The site on the NIF3/CutA domain of Bacillus subtilis YqfO mixes nonpolar side chains with acidic and basic ones across helices, strands and loops. A binder has to cover the greasy parts without stripping water from polar groups it cannot pair. All structures and effects on binding described here were computed, not measured.

Target sequence: MVQISFYVPEIDLEIVKNAMFDAGAGRYNNYEQCAWQTIGMGQFKPIGDAHPTIGLLDKLEVIKEYKVEMICTDDHLPRALEAMKFAHPYEEIAYTVIKMENQ

Starting nanobody, which had no reliable predicted pose: QVQLQESGGGLVQAGSSLRLACAATGSISSFYHIGWYRQAPGKQRGMVAIIYKRDKILYADSVKGRFTISRDNAKNTVYLQMNSLKPEDTATYYCHAVKLDDGGVYGEAVEYWGQGTQVTVSS

Backbone model:
């Protein structure tokens, strides 16, 4: 069991979440479409050979976006990450995968 | 102001094809994304197909392999080719476009909707 966290603009939020749910993320026992989200401000500066969806090379960008968290079984993880990357608007996606301790 | 005008809807038999068009004022290459949503009576409005500024395309699972979105930047027009139409495709189809607010904070969006065009697929 893992927790997946990623960041996404509000306009793309439901599209990316639904793609990941369809790939098997956010399922726990008899519940599906399980996620937690919070609005915040992300920042980044594109450098080098970056081809940013938002912003300009060598300029700091501040972006209103959601952090999204979902749990996922290890066997669904590859499909869930593929779905996230395919549906996500960004060239490079900020995300983390954290292994959950078993009880 | 951006204005979106849909055309190409109609009544067709199952298995038929239709091509929807969405004409926009201004350059469609400046939009964050543009595409199609649909709403059947008693249902929530749902995404059908979206084309992003960098030509990334997303489809709803229910239309993959049957529908194709494309754009013609010279005509400021986005098309939805709908093949192998089914009765469950019956809906009002809306053109939807998004521009990002250029007021200094990215991720805030201005949305534009067309008036809708009816597609009815009889069995």
């Amino acid at each position: 069991m893992v927790q997946i966290s990623f960041y996404v603009p509000e306009i793309d939020l439901e599209i990316v979440k639904n793609a990941m749910f369809d790939a098997g993320a956010g399922r726990y026992n008899n519940y599906e479409q399980c996620a937690w989200q919070t609005i915040g401000m992300g920042q980044f500066k594109p450098i080098g050979d970056a081809h940013p969806t938002i912003g300009l090379l060598d300029k700091l960008e501040v972006i209103k976006e959601y952090k999204v968290e979902m749990i996922c079984t290890d066997d669904h993880l590859p499909r869930a990450l593929e779905a996230m990357k395919f549906a996500h608007p960004y060239e490079e996606i900020a995300y983390t995968v954290i292994k959950m301790e078993n009880q | 102001q951006v204005q979106l005008q849909e055309s190409g809807g109609g009544l067709v038999q199952a298995g038929s094809s239709l091509r929807l068009a969405c004409a926009a004022t201004g350059s469609i290459s400046s939009f964050y994304h543009i595409g199609w949503y649909r709403q059947a009576p008693g249902k929530q409005r749902g995404m059908v197909a979206i084309i992003y500024k960098r030509d990334k395309i997303l489809y709803a699972d229910s239309v993959k392999g049957r529908f194709t979105i494309s754009r013609d930047n010279a005509k400021n027009t986005v098309y939805l080719q709908m093949n192998s139409l089914k009765p469950e495709d019956t809906a009002t189809y809306y053109c939807h476009a998004v521009k990002l607010d250029d007021g200094g904070v990215y991720g805030e969006a201005v949305e534009y909707w067309g008036q809708g065009t009816q597609v009815t697929v009889s069995s």

Numbering runs sequentially along each chain, not by an antibody scheme. Edits are always to the binder, and the incumbent is the best design so far.

## Trial 1: G107I

In predicted binding, G107I was an improvement over the start and became the incumbent. The binder now settled into a pose, with Ile107 in CDR3 against the target's Ile54, Glu61 and Ile63 and its backbone hydrogen-bonded to that of Val62. Replacing flexible glycine probably both steadied the loop along this strand and supplied nonpolar surface to bury.

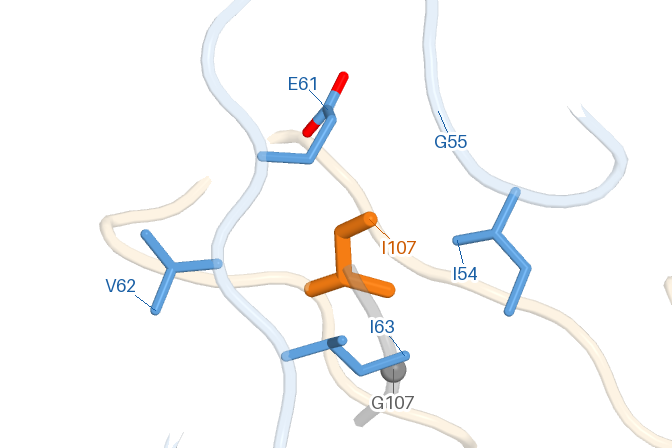
G107I near target Ile54, Glu61, Val62 and Ile63, with the old binder laid onto the new pose, the old residue gray, the new orange and the target blue. The close-ups each come from a single predicted structure, whose polar contacts are dashed; the text goes by what most predictions agree on, which may be fewer bonds.

## Trial 2: V105K

With V105K in the binder, predicted affinity held, and the incumbent stayed. Lysine, like valine, only grazed the target's Val62 from CDR3. Binder Tyr52 gained contact with target Pro89, to no evident benefit.

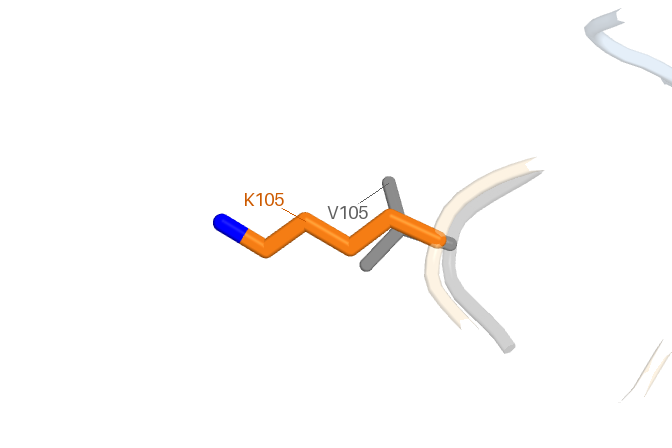
V105K, with no target residue near enough to draw.

## Trial 3: V105E

The V105E binder was predicted to bind about as strongly as the incumbent and was set aside. Glutamate also just brushed target Val62, and the same Tyr52 contact appeared. Tolerance of either charge suggested that position 105 faced mostly solvent.

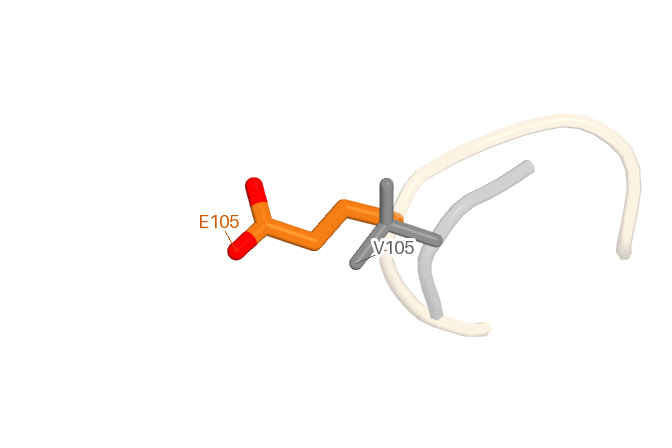
V105E, with no target residue within drawing range.

## Trial 4: Y32H, Y52W, Y106L

The computed binding call for Y32H, Y52W and Y106L was a loss. In CDR1, His32 kept the hydrogen bond to target Asp12 but traded Ile11 and Thr53 for Pro89. In CDR2, Trp52 gave up tyrosine's hydrogen bond to Asp12 and lay against Ile15, Ala87 and Pro89. Leu106 in CDR3 added target Ile63 to Met41 and Val62. Poorer pairing of Asp12 may have outweighed the new contacts, but no edit was isolated.

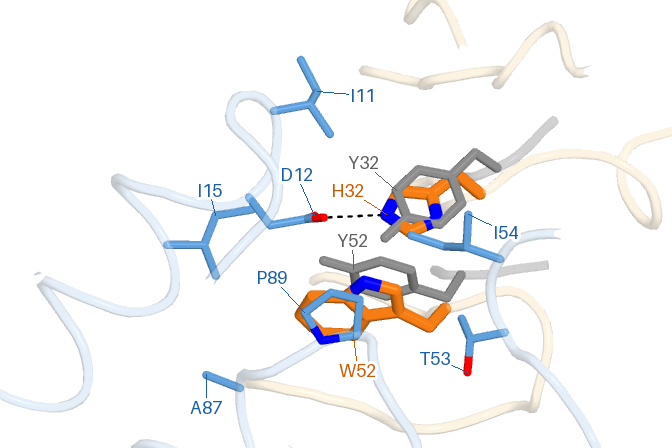
Y32H and Y52W among target Ile11, Asp12, Ile15, Ile54 and Pro89.

## Trial 5: Y32Q, L58Y, D102H

Predicted affinity for the Y32Q, L58Y and D102H variant dropped sharply, and no dependable pose remained. The edits removed Tyr32's ring from target Ile11 and Ile54, enlarged the CDR2 leucine that had rested on Phe86 and Ala87, and took away the CDR3 salt bridge from Asp102 to target Lys59. Any of these could have contributed.

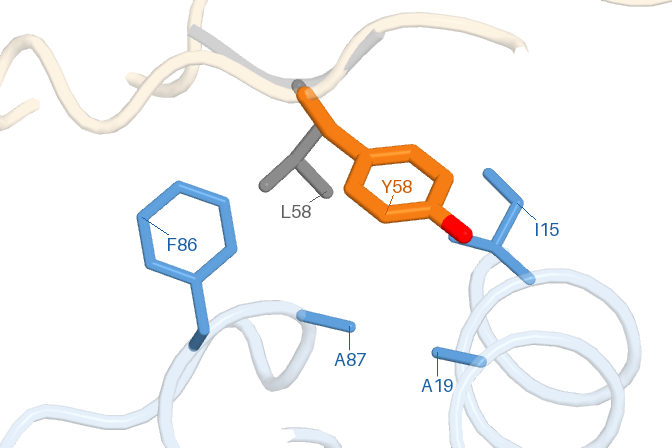
L58Y beside target Ile15, Ala19, Phe86 and Ala87.

## Trial 6: R54N

In modelled binding, R54N was neither a gain nor a loss, and it was not kept. Arg54 in CDR2 had leaned on target His51, whereas asparagine merely skimmed Thr53. That contact was apparently dispensable.

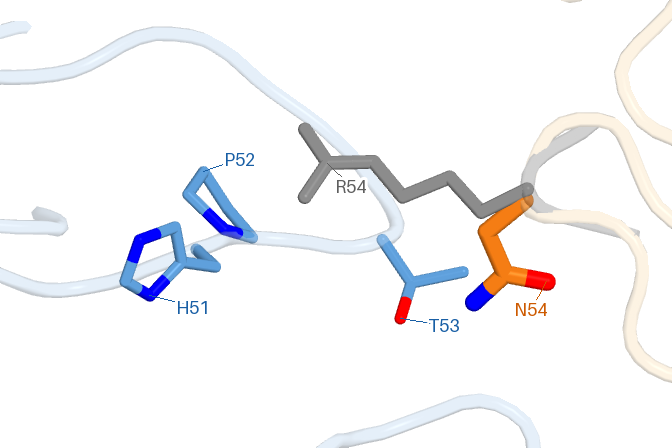
R54N near target His51, Pro52 and Thr53.

## Trial 7: L58V

When L58V went in, expected affinity held, leaving the incumbent in place. The shorter side chain kept target Ala87 and exchanged Phe86 for Ile15. Binder Tyr52 gained packing on Asp12 and Pro89, and binder Lys56 bonded to the backbone of Lys85. Either aliphatic residue seemed to suit this helical surface.

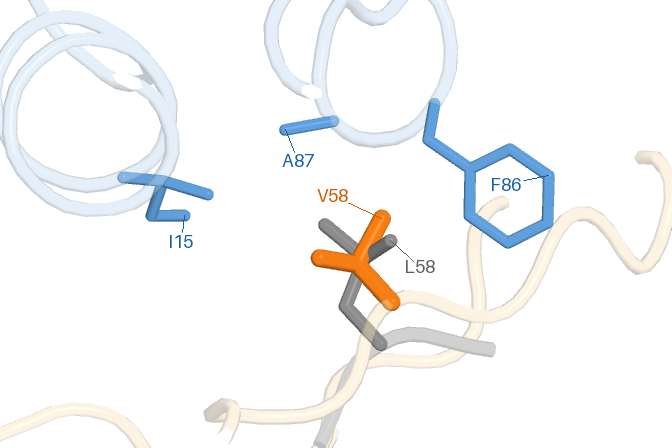
L58V with target Ile15, Phe86 and Ala87.

## Trial 8: Y106S

The Y106S binder was modelled as binding about as well as the incumbent and was not retained. Serine stayed against target Val62 but no longer reached Met41, so the ring's extra coverage probably added little.

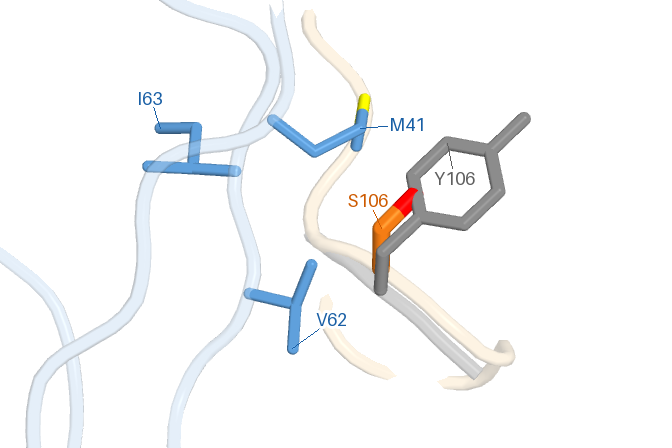
Y106S beside target Met41, Val62 and Ile63.

## Trial 9: I50F, D102G, I107M

The predicted call for I50F, D102G and I107M was a large loss, with no trustworthy pose. Ile50 in CDR2 had touched target Ile15, Asp102 had paired with Lys59, and Ile107 had sat along the strand. Crowding, a missing charge and a looser CDR3 were all plausible causes.

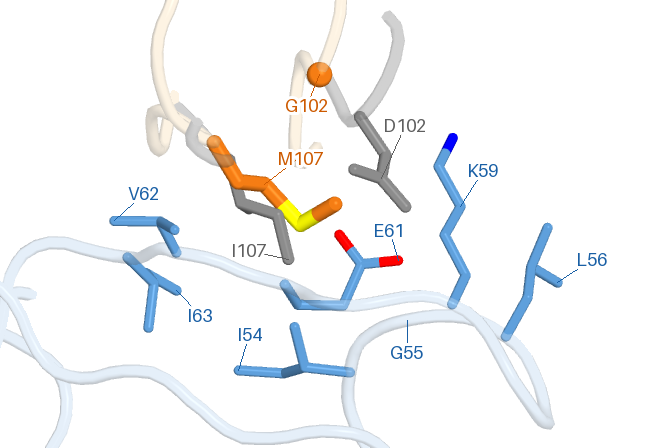
I107M and D102G near target Ile54, Lys59, Glu61, Val62 and Ile63.

## Trial 10: H33R

Predicted affinity for the H33R variant went up, making it the incumbent. Histidine in CDR1 had hardly reached target Ile11 and Asp12. Arginine formed a salt bridge with Asp12, hydrogen-bonded to the backbone of Ile11 and packed against that residue. Its length and positive charge likely let it serve both the acid and its nonpolar neighbour. Binder Tyr52 also gained packing on Asp12 and Pro89.

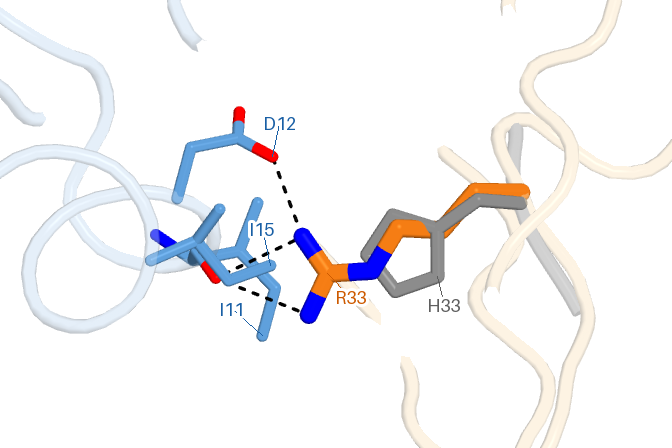
H33R with target Ile11, Asp12 and Ile15.

## Trial 11: K99L

For computed binding, K99L was level with the incumbent and was dropped. Neither side chain at this CDR3 position made lasting contact with the target.

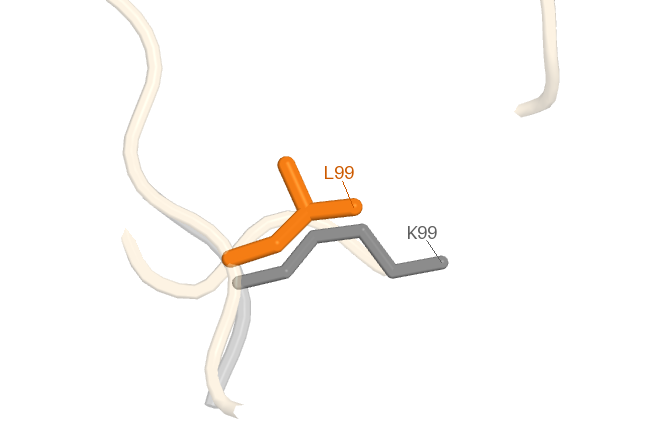
K99L, with no target residue close enough to show.

## Trial 12: L100A, Y106G, I107W

With L100A, Y106G and I107W in CDR3, predicted affinity held, and the incumbent remained. Ala100 lost leucine's contact with target Ile54, and Gly106 let go of Met41 and Lys64. Trp107 covered Ile54 and Ile63, kept the backbone pairing with Val62 and added a backbone hydrogen bond involving Glu61. The large ring may have offset the trimmed side chains. Binder Arg54 bonded to the backbone of His51, while Asp102's salt bridge to Lys59 disappeared, suggesting that the bridge was not essential.

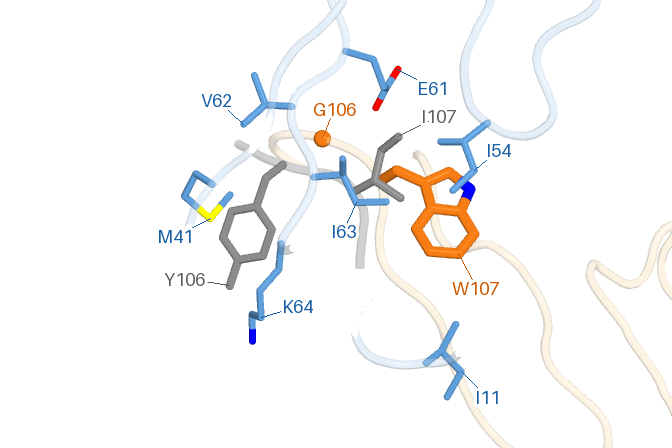
I107W and Y106G near target Met41, Ile54, Glu61, Val62 and Ile63.

## Trial 13: Y32W

The Y32W binder was predicted to bind more weakly than the incumbent. Tryptophan kept a hydrogen bond to target Asp12 and reached Thr53, Pro89 and Tyr90, but left Ile11. Binder Arg33 also lost its packing on Ile11, though Ile107 regained Ile54. Covering Ile11 appeared to matter more than touching additional residues.

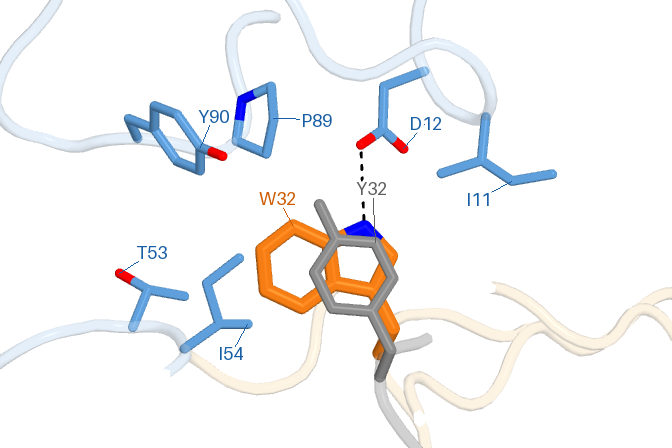
Y32W among target Ile11, Asp12, Thr53, Pro89 and Tyr90.

## Trial 14: Y32R, Y52F, L58I

The modelled call for Y32R, Y52F and L58I was a heavy loss, and the pose became uncertain. The edits removed both tyrosine hydroxyls that had bonded to target Asp12 and reshaped the side chain over Phe86 and Ala87. Arginine at 32 might have paired with the acid but probably replaced the ring's packing poorly, though blame could not be assigned.

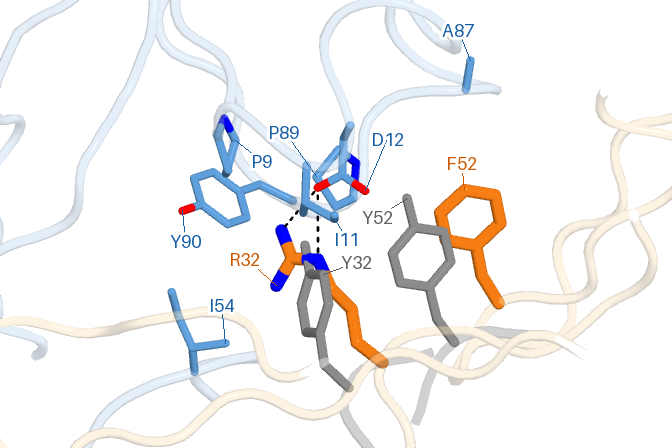
Y32R and Y52F near target Ile11, Asp12, Ile54, Ala87 and Pro89.

## Trial 15: Y32Q, R54H, D102G

Expected affinity for the Y32Q, R54H and D102G variant fell steeply, again without a credible pose. Arg54 had been only at the fringe of target His51, Pro52 and Thr53. Losing Tyr32's ring or Asp102's pairing with target Lys59 seemed likelier causes.

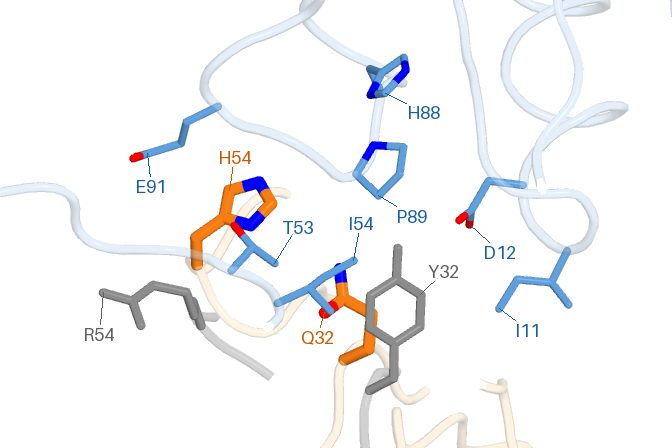
Y32Q and R54H near target Ile11, Asp12, Thr53, Ile54 and Pro89.

## Trial 16: F31L, G103D, V105P

In predicted binding, F31L, G103D and V105P together improved on the incumbent and replaced it. Position 31 in CDR1 and position 103 in CDR3 had no persistent target contact before or after, and Pro105 only grazed target Val62. The contacts did not explain the gain. A stiffer CDR3 was one possibility.

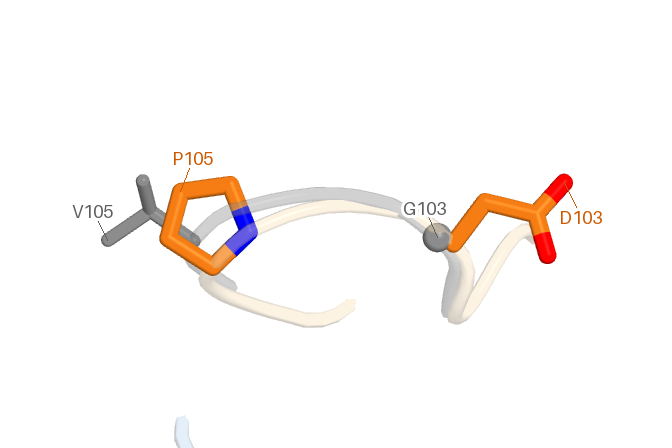
V105P and G103D, with no target residue near enough to draw.

## Trial 17: K56F, P105M, I107V

When K56F, P105M and I107V went in, computed affinity fell a long way. Phe56 in CDR2 touched target Pro89 but could not replace lysine's hydrogen bonds to the backbone of Phe86 and His88. Val107 kept Val62 and Ile63 but lost Glu61, Met105 remained peripheral, and binder Ile50 slipped off Ile15. The lost hydrogen bonds and thinner packing may both have hurt.

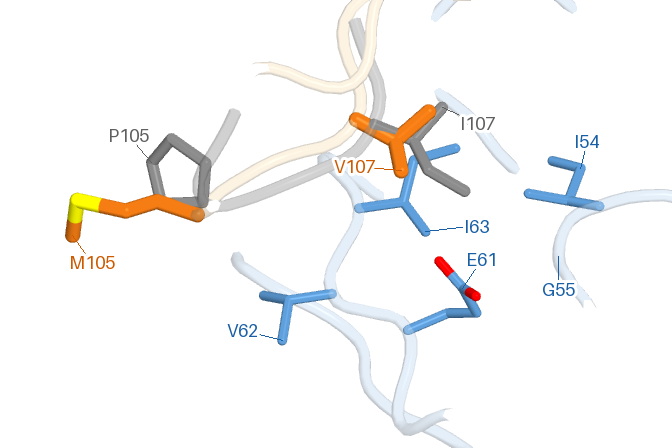
I107V and P105M near target Ile54, Glu61, Val62 and Ile63.

## Trial 18: Y52R, L58V, V110I

The binder with Y52R, L58V and V110I was predicted to bind more strongly and became the incumbent. Arg52 turned tyrosine's hydrogen bond to target Asp12 into a salt bridge, bonded to the backbone of Ala87 and packed on Pro89. Val58 kept Ala87 but left Phe86, and Ile110 in CDR3, like valine, made no steady contact. Binder Met47 took over target Ile15 from Ile50, and Lys56 reached the backbone of Lys85. Since L58V had been neutral earlier, arginine was the likeliest contributor, although it was never tested alone.

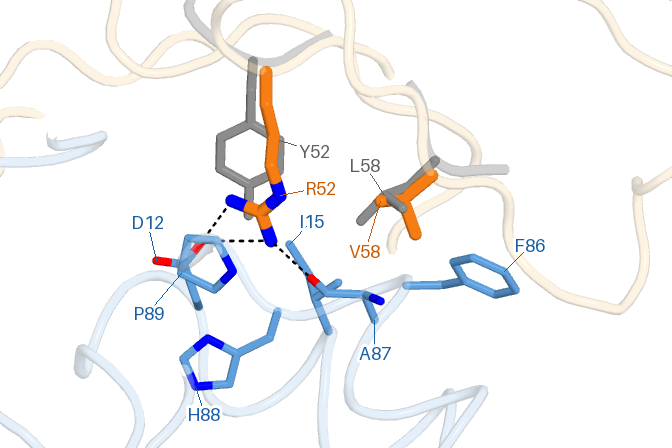
Y52R and L58V with target Asp12, Ile15, Phe86, Ala87 and Pro89.

## Trial 19: K56R, V58L, D102G

The predicted call for K56R, V58L and D102G was a loss. Arg56 bonded to the backbone of target Pro89 instead of Lys85 and His88, Leu58 regained Phe86, and Gly102 gave up the salt bridge and backbone bond to Lys59. Binder Arg52 reached the backbone of Phe86 but lost Asp12 and Pro89, and Met47 left Ile15. A shifted CDR2 could explain the decline, as could the weakened CDR3 contact.

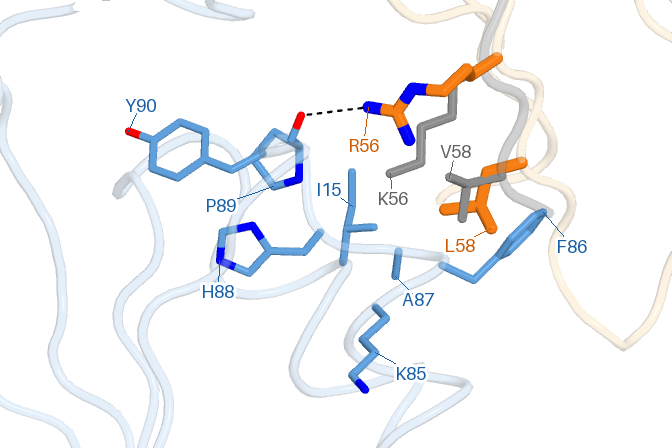
K56R and V58L near target Ile15, Lys85, Phe86, His88 and Pro89.

## The resulting design

The best design came from trial 18 and carried F31L, H33R, Y52R, L58V, G103D, V105P, G107I and V110I. It had a confident modelled interface and was predicted to bind far better than the start.

Final sequence: QVQLQESGGGLVQAGSSLRLACAATGSISSLYRIGWYRQAPGKQRGMVAIIRKRDKIVYADSVKGRFTISRDNAKNTVYLQMNSLKPEDTATYYCHAVKLDDDGPYIEAIEYWGQGTQVTVSS

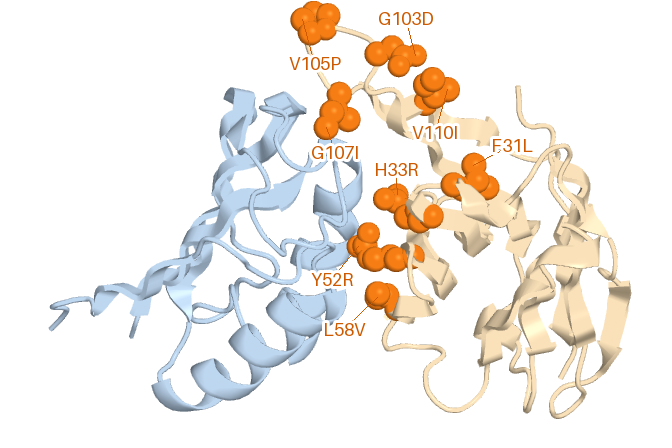
The final complex, with the target pale blue, the binder pale orange and the side chains changed from the start as orange spheres.

## What the predictions favored

The predictions favored surrounding target Asp12 with hydrogen-bond donors and positive charge while keeping Ile11 covered. Binder Tyr32 and Arg33 did both, Arg52 also paired with the acid, and Val98, Ala109 and Glu111 added packing on Ile11. Along the target's strand from Glu61 to Ile63, they favored a substantial hydrophobic residue at binder position 107 with its backbone paired to Val62. Isoleucine had the clearest support, and tryptophan was tolerated in one combination.

Around target Lys85 to His88, the favored arrangement was binder Lys56 bonding to backbone, with valine or leucine at 58 over Ala87. Asp102 opposite target Lys59 looked worth keeping despite the nearby Glu61, although the evidence for both Lys56 and Asp102 came only from combined edits. Binder positions 54, 99, 105 and 106 accepted quite different side chains.

The changes to avoid were replacing Tyr32, which lowered predicted binding in every variant that tried it, and adding bulk at the expense of Ile11 packing or the polar bonds to Asp12 and the target's backbone.